# Supplementary Note: Edits to an Antibody Fv Modelled Against UPF0102 Protein H8696_03905

Target, bacterial UPF0102 protein H8696_03905: MSRMLKDVGDRGEALAAAYLESKGCRILARNFRTKMGELDIVAQEPGNRVVFVEVKTRRGNLYGSGAEAVTAAKQRHLLLAAEVFLSQRKLWDLPMRFDVVEITWRGDEPLIRHIENAFGA

Starting design, an antibody Fv with each chain numbered sequentially: VH: EVQLVESGGDLVKPGGSLKLSCAASGFTFSNLRMSWVRQTPDKRLEWVATIEDDGSEKYYPDSVKGRFTISRDNAKNTLYLQMSSLKSEDSAMYYCARARSKYTYYLAYWGQGTLVTVSA VL: DIVMTQSPSSLTVTAGEKVTMSCTSSQSLLDEEYDIQDLTWYQQKPGQPPKVLIYWANLQGSGVPDRFTGSGSGTDFTLTISSVQAEDLAVYYCQNTYSYPYTFGGGTKLELK

Backbone model:
Amino acid sequence: MSRMLKDVGDRGEALAAAYLESKGCRILARNFRTKMGELDIVAQEPGNRVVFVEVKTRRGNLYGSGAEAVTAAKQRHLLLAAEVFLSQRKLWDLPMRFDVVEITWRGDEPLIRHIENAFGA
Amino acid sequence: EVQLVESGGDLVKPGGSLKLSCAASGFTFSNLRMSWVRQTPDKRLEWVATIEDDGSEKYYPDSVKGRFTISRDNAKNTLYLQMSSLKSEDSAMYYCARARSKYTYYLAYWGQGTLVTVSA
Amino acid sequence: DIVMTQSPSSLTVTAGEKVTMSCTSSQSLLDEEYDIQDLTWYQQKPGQPPKVLIYWANLQGSGVPDRFTGSGSGTDFTLTISSVQAEDLAVYYCQNTYSYPYTFGGGTKLELK
Repeated sequence: MSRMLKDVGDRGEALAAAYLESKGCRILARNFRTKMGELDIVAQEPGNRVVFVEVKTRRGNLYGSGAEAVTAAKQRHLLLAAEVFLSQRKLWDLPMRFDVVEITWRGDEPLIRHIENAFGA
Repeated sequence: EVQLVESGGDLVKPGGSLKLSCAASGFTFSNLRMSWVRQTPDKRLEWVATIEDDGSEKYYPDSVKGRFTISRDNAKNTLYLQMSSLKSEDSAMYYCARARSKYTYYLAYWGQGTLVTVSA
Repeated sequence: DIVMTQSPSSLTVTAGEKVTMSCTSSQSLLDEEYDIQDLTWYQQKPGQPPKVLIYWANLQGSGVPDRFTGSGSGTDFTLTISSVQAEDLAVYYCQNTYSYPYTFGGGTKLELK
């Protein structure tokens, strides 16, 4: 049970990273862990913007699967974790954005929805 | 790119009033709490006021409570400090400042300040 | 109110020396929910506004050289400059950034011989 859900999430995160690379982004980090939270993917656009990407993976019904926003509590955890990342990598001076990449699996077929600027800093 | 520009500092007599302004640009002003911090001639820093992003909550130390009012106009990207019943100890450089993000409290951006002198 | 006490009030050192300065708070600055020591250090050079040097007690702010490090927890905090340079002439302030009121310490002035 949990191994199957973990495998779906691992495939989703890998797919999200490949998708971002196909758009010209460089992956700076995956699964960056801090005391206050985890950053799923940190990517950099060709124009140097740092993009913090939350990967959401779902199975099932196409309708309604992409409707949920990142909760206020999760947004706070992500923002605080991003502050640690930016300090450790000395990237504070670059523009930044928070995105959601939502992957919906119907069997082995993924549907990708990329929500740029999903919430503000 | 973030810019905070204070104005309205002046020479005033004790008991007088003054309104300071801070013009903000280079960020989404309405998403962030804003603060005033002053520096007295002896170089001590004193937090003066903080206002939440929507103006719903305002905070002051006892030294200015009841005499100073912080306010904001999010449509104009402008922060204000209305000062009344001014005393000589209110003489200071007044800085407009903001945190780096909405969940952090350290003041990552400061203006150049506007000088207020209260003297007979 | 949270009282912030800095020591020493001034330091005179030779370029290249290691410098430490102290900041103590009358109450813990630990945000237990996020495990954040919300203590901020600022550097203020003559004629300039303060600039964030260290936040959350030990994270470097934008453009801050590696020779600046912060440490400490709870009520006791230290700023260290591993090898002082001429451009480090400034007053250094700590601030409670954990809770209202957001009080500052009195400052530590750094001078070179």

All structures and binding outcomes below were computed from predicted interfaces; none has been measured.

## Light-chain CDR loops and heavy-chain R100

Round 1 combined two light-chain edits, D31→E in CDR-L1 and L59→I in CDR-L2. Predicted binding was reduced relative to the starting design, so neither edit was kept. D31 had made only slight contact with target R76, while L59 had rested against target V84. The model did not place either replacement confidently, so their new contacts cannot be read. Because both edits preserved charge or hydrophobicity, side-chain shape may have mattered here, though the pair cannot be separated.

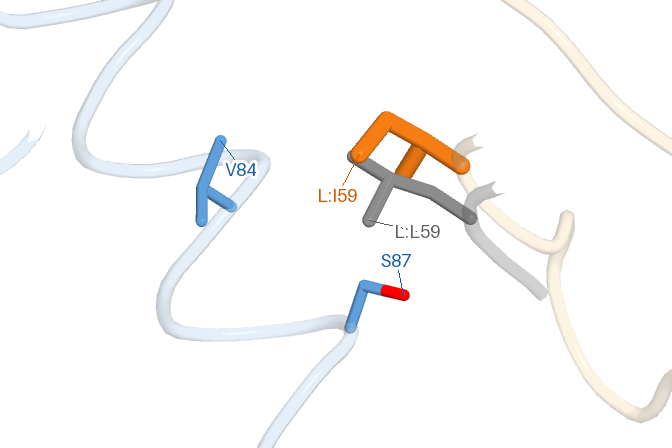
The old side chain is gray, the new one orange and the target's residues blue: light-chain L59→I, with target V84 and S87. These views use one predicted model apiece and draw its polar contacts as dashes; only those that persist from model to model count as bonds in the text.

Round 2 paired heavy-chain R100→F in CDR-H3 with light-chain W56→I in CDR-L2. The modelled interaction got weaker, and the starting design remained the working design. R100 had formed a salt bridge with target E83, a hydrogen bond to the backbone of target W92, and contacts with both residues. W56 had covered target M36, L80 and E83. The variant's pose was uncertain at both positions. Phenylalanine carries no charge, so losing the salt bridge probably contributed, but the smaller isoleucine may have contributed too.

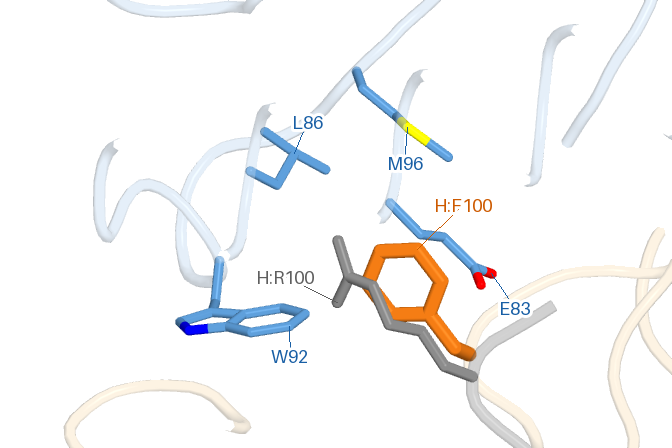
Heavy-chain R100→F, with target E83, L86, W92 and M96.

## The CDR-H3 loop and the target's C-terminal end

Round 3 brought together heavy-chain L32→Y in CDR-H1, D53→N in CDR-H2 and S101→L in CDR-H3, with light-chain L59→W in CDR-L2. Predicted binding was greatly improved, and all four edits were carried forward into a new working design. Y32 settled against A121, the target's last residue, which L32 had only grazed. L101 replaced the serine's slight contacts with broad ones to target L79, A82, E83 and M96. W59 kept V84 and added S87, while N53 came only marginally near G120.

Elsewhere, heavy-chain N31 gained a hydrogen bond to target N117 and a backbone-to-backbone one with A121, and heavy-chain T104 gained one to E83. Some contacts were lost, including light-chain Y34's hydrogen bond to R76. The larger nonpolar and aromatic surfaces offer a likely reason for the gain, but the round does not show how much each edit contributed.

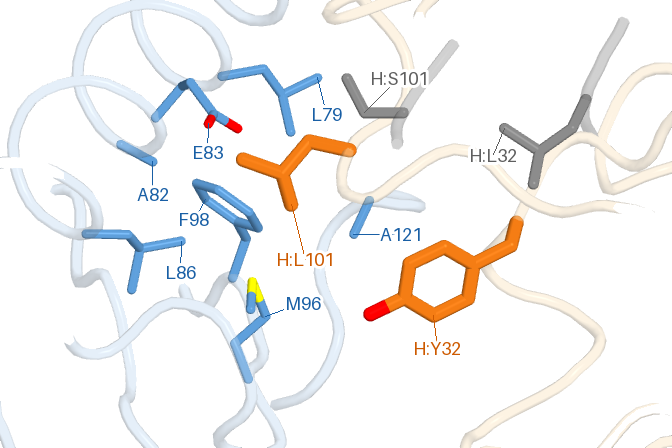
Heavy-chain S101→L and L32→Y, with target L79, A82, E83, L86, M96, F98 and A121.

Round 4 tested heavy-chain Y32→L/Y103→K/Y109→H together with light-chain Y34→F in CDR-L1; heavy-chain positions 103 and 109 lie in CDR-H3. The combination was predicted to be damaging, and the working design stood. L32 returned to a glancing contact with A121, and K103 kept R76 and L79 but lost L80. H109 lost the hydrogen bond that Y109 had made to target D93. F34 still covered M36, R76, H77 and L80, but without the tyrosine's hydrogen bond to H77. Lost polar contacts may explain part of the decline, though four simultaneous edits leave the cause unresolved.

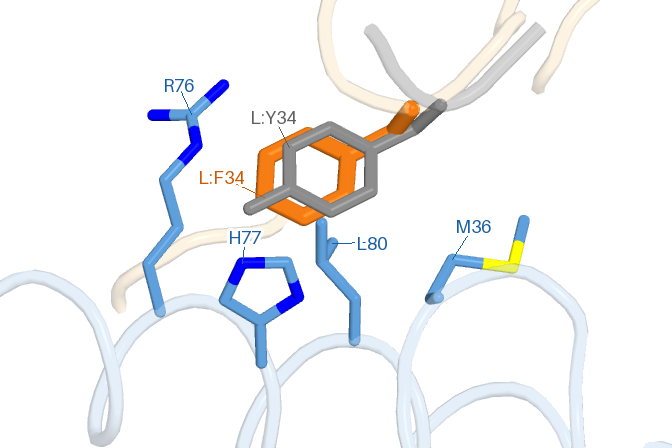
Light-chain Y34→F, with target M36, R76, H77 and L80.

Round 5 made a single edit, heavy-chain R100→V in CDR-H3. Predicted binding was sharply reduced, and R100 was retained. In the working design, R100 held a salt bridge with E83 and lay against W92; the model gave no trustworthy placement for V100. Valine is uncharged and cannot replace that salt bridge, which is the likeliest reason for the drop. With no other edit present, this result could be assigned to position 100 itself.

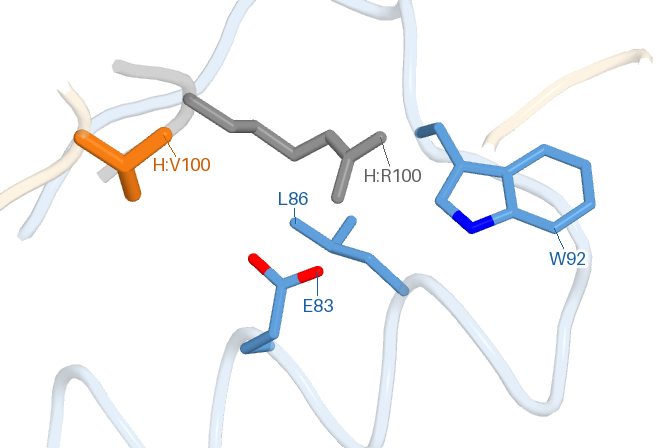
Heavy-chain R100→V, laid onto the earlier design's pose, with target E83, L86 and W92.

## CDR-L2 at V84 and S87, and CDR-H3 at D93

Round 6 joined heavy-chain A99→G in CDR-H3 with light-chain W59→L in CDR-L2. The modelled interaction became weaker, so both original residues stayed. Position 99 had no steady contact with the target before or after the edit. At position 59, tryptophan's contacts with V84 and S87 shrank to slight touches. Heavy-chain N31 also lost its hydrogen bonds to N117 and A121, and Y32 lost its contact with A121, despite new light-chain contacts from D35 to K35 and D66 to K90. Leucine's smaller surface may account for some of the loss, but the glycine edit could also have played a part.

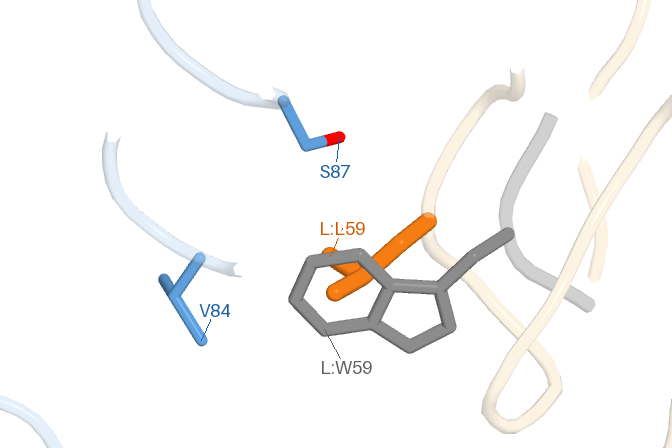
Light-chain W59→L, with target V84 and S87.

Round 7 coupled heavy-chain L101→N in CDR-H3 with the same light-chain W59→L. Against the working design, predicted binding was reduced, and neither edit was adopted. N101 kept L79 and gained a hydrogen bond to E83, but gave up the contacts that L101 had made with A82 and M96. L59 kept V84 and lost S87. N31's hydrogen bonds to N117 and A121 disappeared as well, while light-chain Y34 regained one to R76. A polar asparagine is probably a poorer match for the nonpolar side chains around position 101, although the W59 edit prevents a clean assignment.

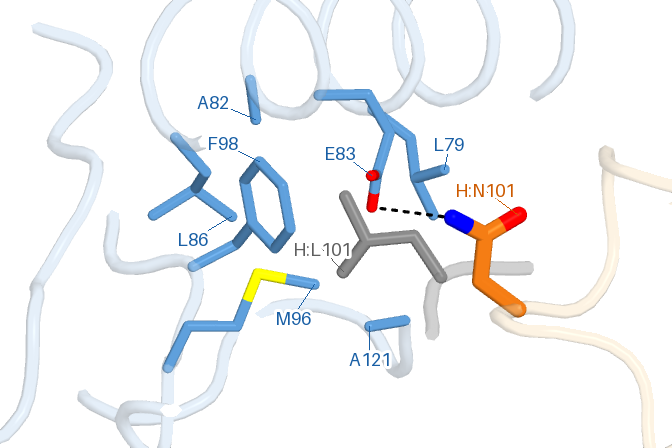
Heavy-chain L101→N, with target L79, A82, E83, L86, M96, F98 and A121.

Round 8 combined heavy-chain Y109→F in CDR-H3 with light-chain G61→E in CDR-L2. This pair was predicted to be strongly damaging, and the working design did not change. Y109 had hydrogen-bonded to D93, and G61 had made marginal contact with W92. Neither new residue was positioned with confidence. Phenylalanine lacks tyrosine's hydroxyl and cannot make the same side-chain hydrogen bond, a plausible contribution to the loss; the effect of the added glutamate was not isolated.

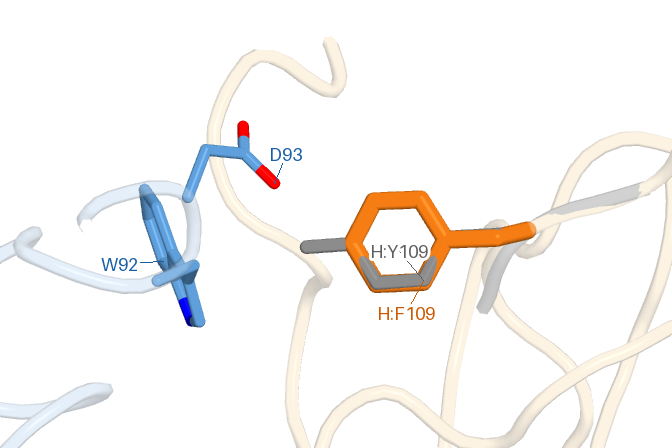
Heavy-chain Y109→F, laid onto the earlier design's pose, with target W92 and D93.

## CDR-H3 near E83 and R76, and light-chain G61

Round 9 changed only heavy-chain T104→V in CDR-H3. The edit was predicted to be advantageous, and V104 entered the working design. T104 had both touched E83 and hydrogen-bonded to it; V104 kept the contact without the hydrogen bond. L101 also lost its contacts with A82 and E83, and heavy-chain Y106 lost a hydrogen bond to E83. The listed contacts therefore do not explain the improvement. They show only that the threonine's hydrogen bond was not essential in the model.

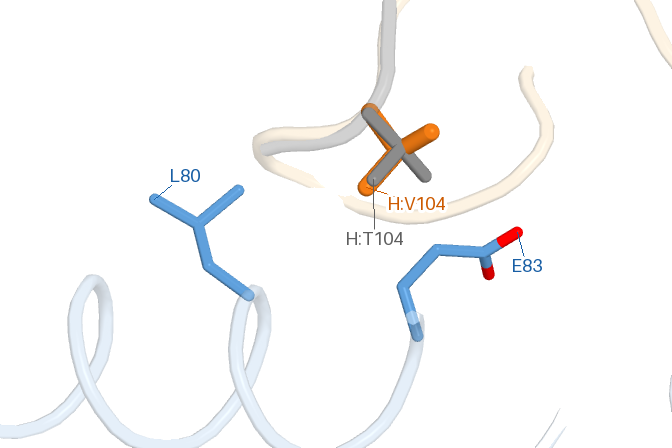
Heavy-chain T104→V, with target L80 and E83.

Round 10 was another single edit, light-chain G61→V in CDR-L2. Predicted binding was reduced, and G61 remained. The glycine's faint contact with W92 was gone, and V61 formed no steady contact of its own. Nearby light-chain Y55 also lost its hydrogen bond to W92. Valine's added bulk may have disturbed this part of the light chain.

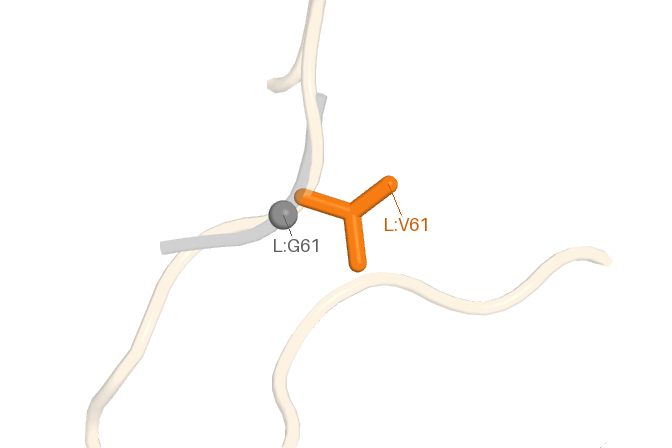
Light-chain G61→V; no target residue is close enough to be drawn.

Round 11 edited heavy-chain Y103→F in CDR-H3. Predicted binding was essentially unchanged, so the edit was tolerated but not carried forward. Y103 had lain against R76 and L79. F103 kept both and also reached Q75, to which heavy-chain K102 gained a hydrogen bond. Since the edit removed only a hydroxyl with no listed hydrogen bond to the target, the aromatic ring probably supplied most of this position's contribution.

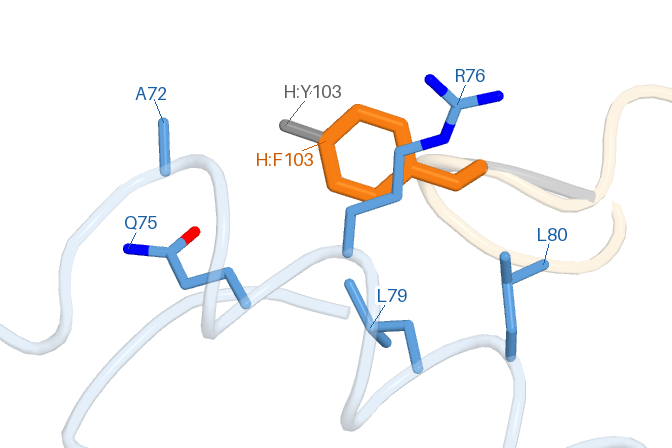
Heavy-chain Y103→F, with target A72, Q75, R76, L79 and L80.

## CDR-L1, CDR-H1 and heavy-chain position 101

Round 12 paired two light-chain edits, D38→Y in CDR-L1 and Y102→F in CDR-L3. Predicted binding improved, and both became part of the working design. D38 had no steady target contact; Y38 came just close enough to graze R76 and L80. Position 102 lacked steady contact before and after. On the heavy chain, R33 gained a hydrogen bond to the backbone of A121, and L101 gained contacts with E83 and A121, while N31 lost its contact with G120 and R100 its packing against E83. These changes do not clearly explain the gain or show which edit mattered.

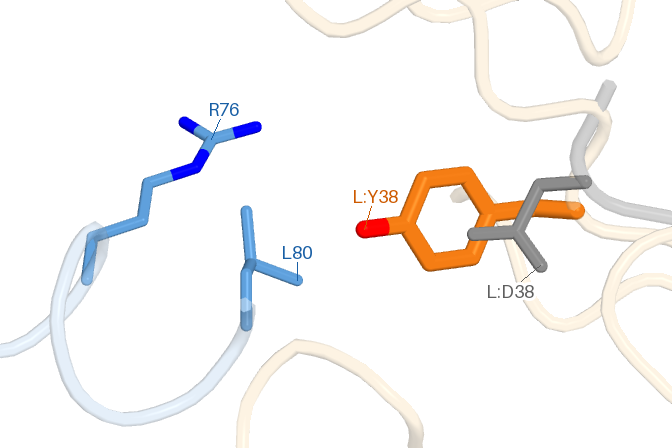
Light-chain D38→Y, with target R76 and L80.

Round 13 combined heavy-chain N31→D/Y32→L in CDR-H1 and L101→S in CDR-H3 with light-chain W59→L. The modelled interaction got much weaker, and none of the four was accepted. The replaced residues had provided N31's hydrogen bonds to N117 and A121, Y32's contact with A121, L101's contacts with L79, E83, M96 and A121, and W59's contacts with V84 and S87. All four new side chains lacked a reliable placement. Reduced nonpolar and aromatic surface is a likely factor, but the separate effects remain unknown.

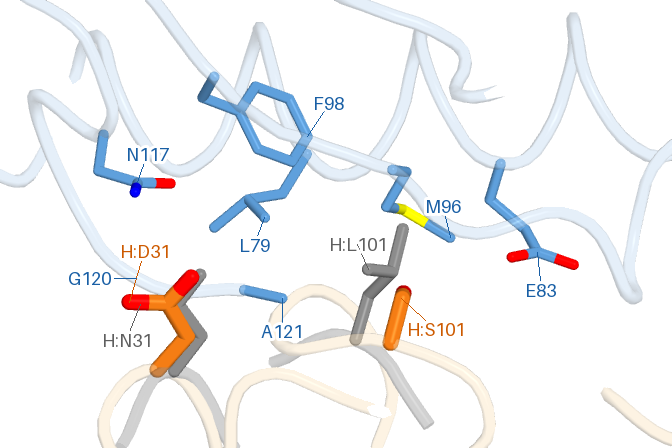
Heavy-chain L101→S and N31→D, laid onto the earlier design's pose, with target L79, E83, M96, F98, N117, G120 and A121.

Round 14 changed heavy-chain L101→Y alone. It was predicted to be severely damaging, and L101 stayed in place. The leucine had touched L79, E83, M96 and A121, whereas the model could not settle Y101 with confidence. Tyrosine's greater size and polar hydroxyl may have suited these surroundings poorly.

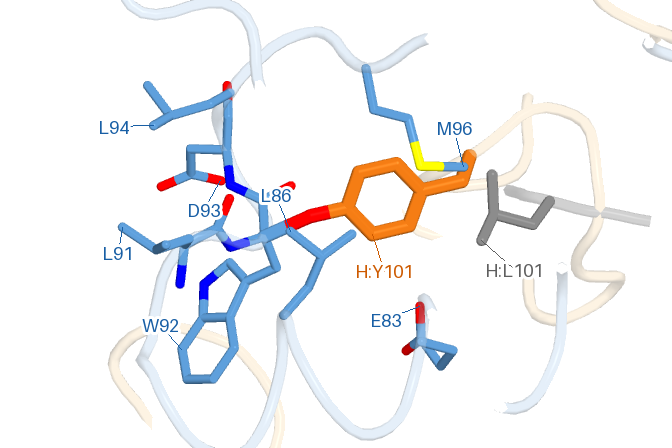
Heavy-chain L101→Y, with target E83, L86, L91, W92, D93, L94 and M96.

The best design overall was the one reached in round 12, with predicted binding far better than that of the starting design.

Final design: VH: EVQLVESGGDLVKPGGSLKLSCAASGFTFSNYRMSWVRQTPDKRLEWVATIENDGSEKYYPDSVKGRFTISRDNAKNTLYLQMSSLKSEDSAMYYCARARLKYVYYLAYWGQGTLVTVSA VL: DIVMTQSPSSLTVTAGEKVTMSCTSSQSLLDEEYDIQYLTWYQQKPGQPPKVLIYWANWQGSGVPDRFTGSGSGTDFTLTISSVQAEDLAVYYCQNTYSYPFTFGGGTKLELK

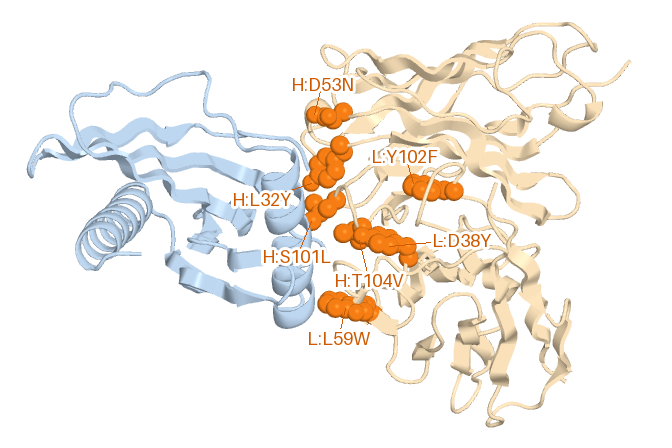
The whole final complex, with the target pale blue, the binder pale orange and side chains that differ from the start shown as orange spheres.

## What this target wants from a binder

The predictions favored a charged anchor beside a compact nonpolar contact in CDR-H3. Heavy-chain R100 paired with E83 and also met W92; valine alone was strongly damaging there, and phenylalanine fared poorly in a pair. At heavy-chain position 101, leucine suited the L79, M96 and A121 surroundings. Tyrosine alone was a poor substitute, while asparagine and serine appeared only in losing combinations. Valine was preferred to threonine at position 104, and position 103 accepted either tyrosine or phenylalanine.

Along the target's C-terminal end, the favored design used heavy-chain Y32 against A121 and N31 to hydrogen-bond with N117 and A121. Heavy-chain Y109 supplied a hydrogen bond to D93. Replacements at these three positions accompanied weaker predictions, but always alongside other edits.

On the light chain, the predictions favored W59 over V84 and S87, W56 over M36, L80 and E83, and Y34 beside R76 and H77, though none of these preferences was isolated. D31 and D35 offered negative charge to R76 and K35 in the final model. G61 was best left small, since valine alone weakened the prediction. The main things to avoid were loss of positive charge at heavy-chain position 100, a tyrosine at heavy-chain position 101 and added bulk at light-chain position 61.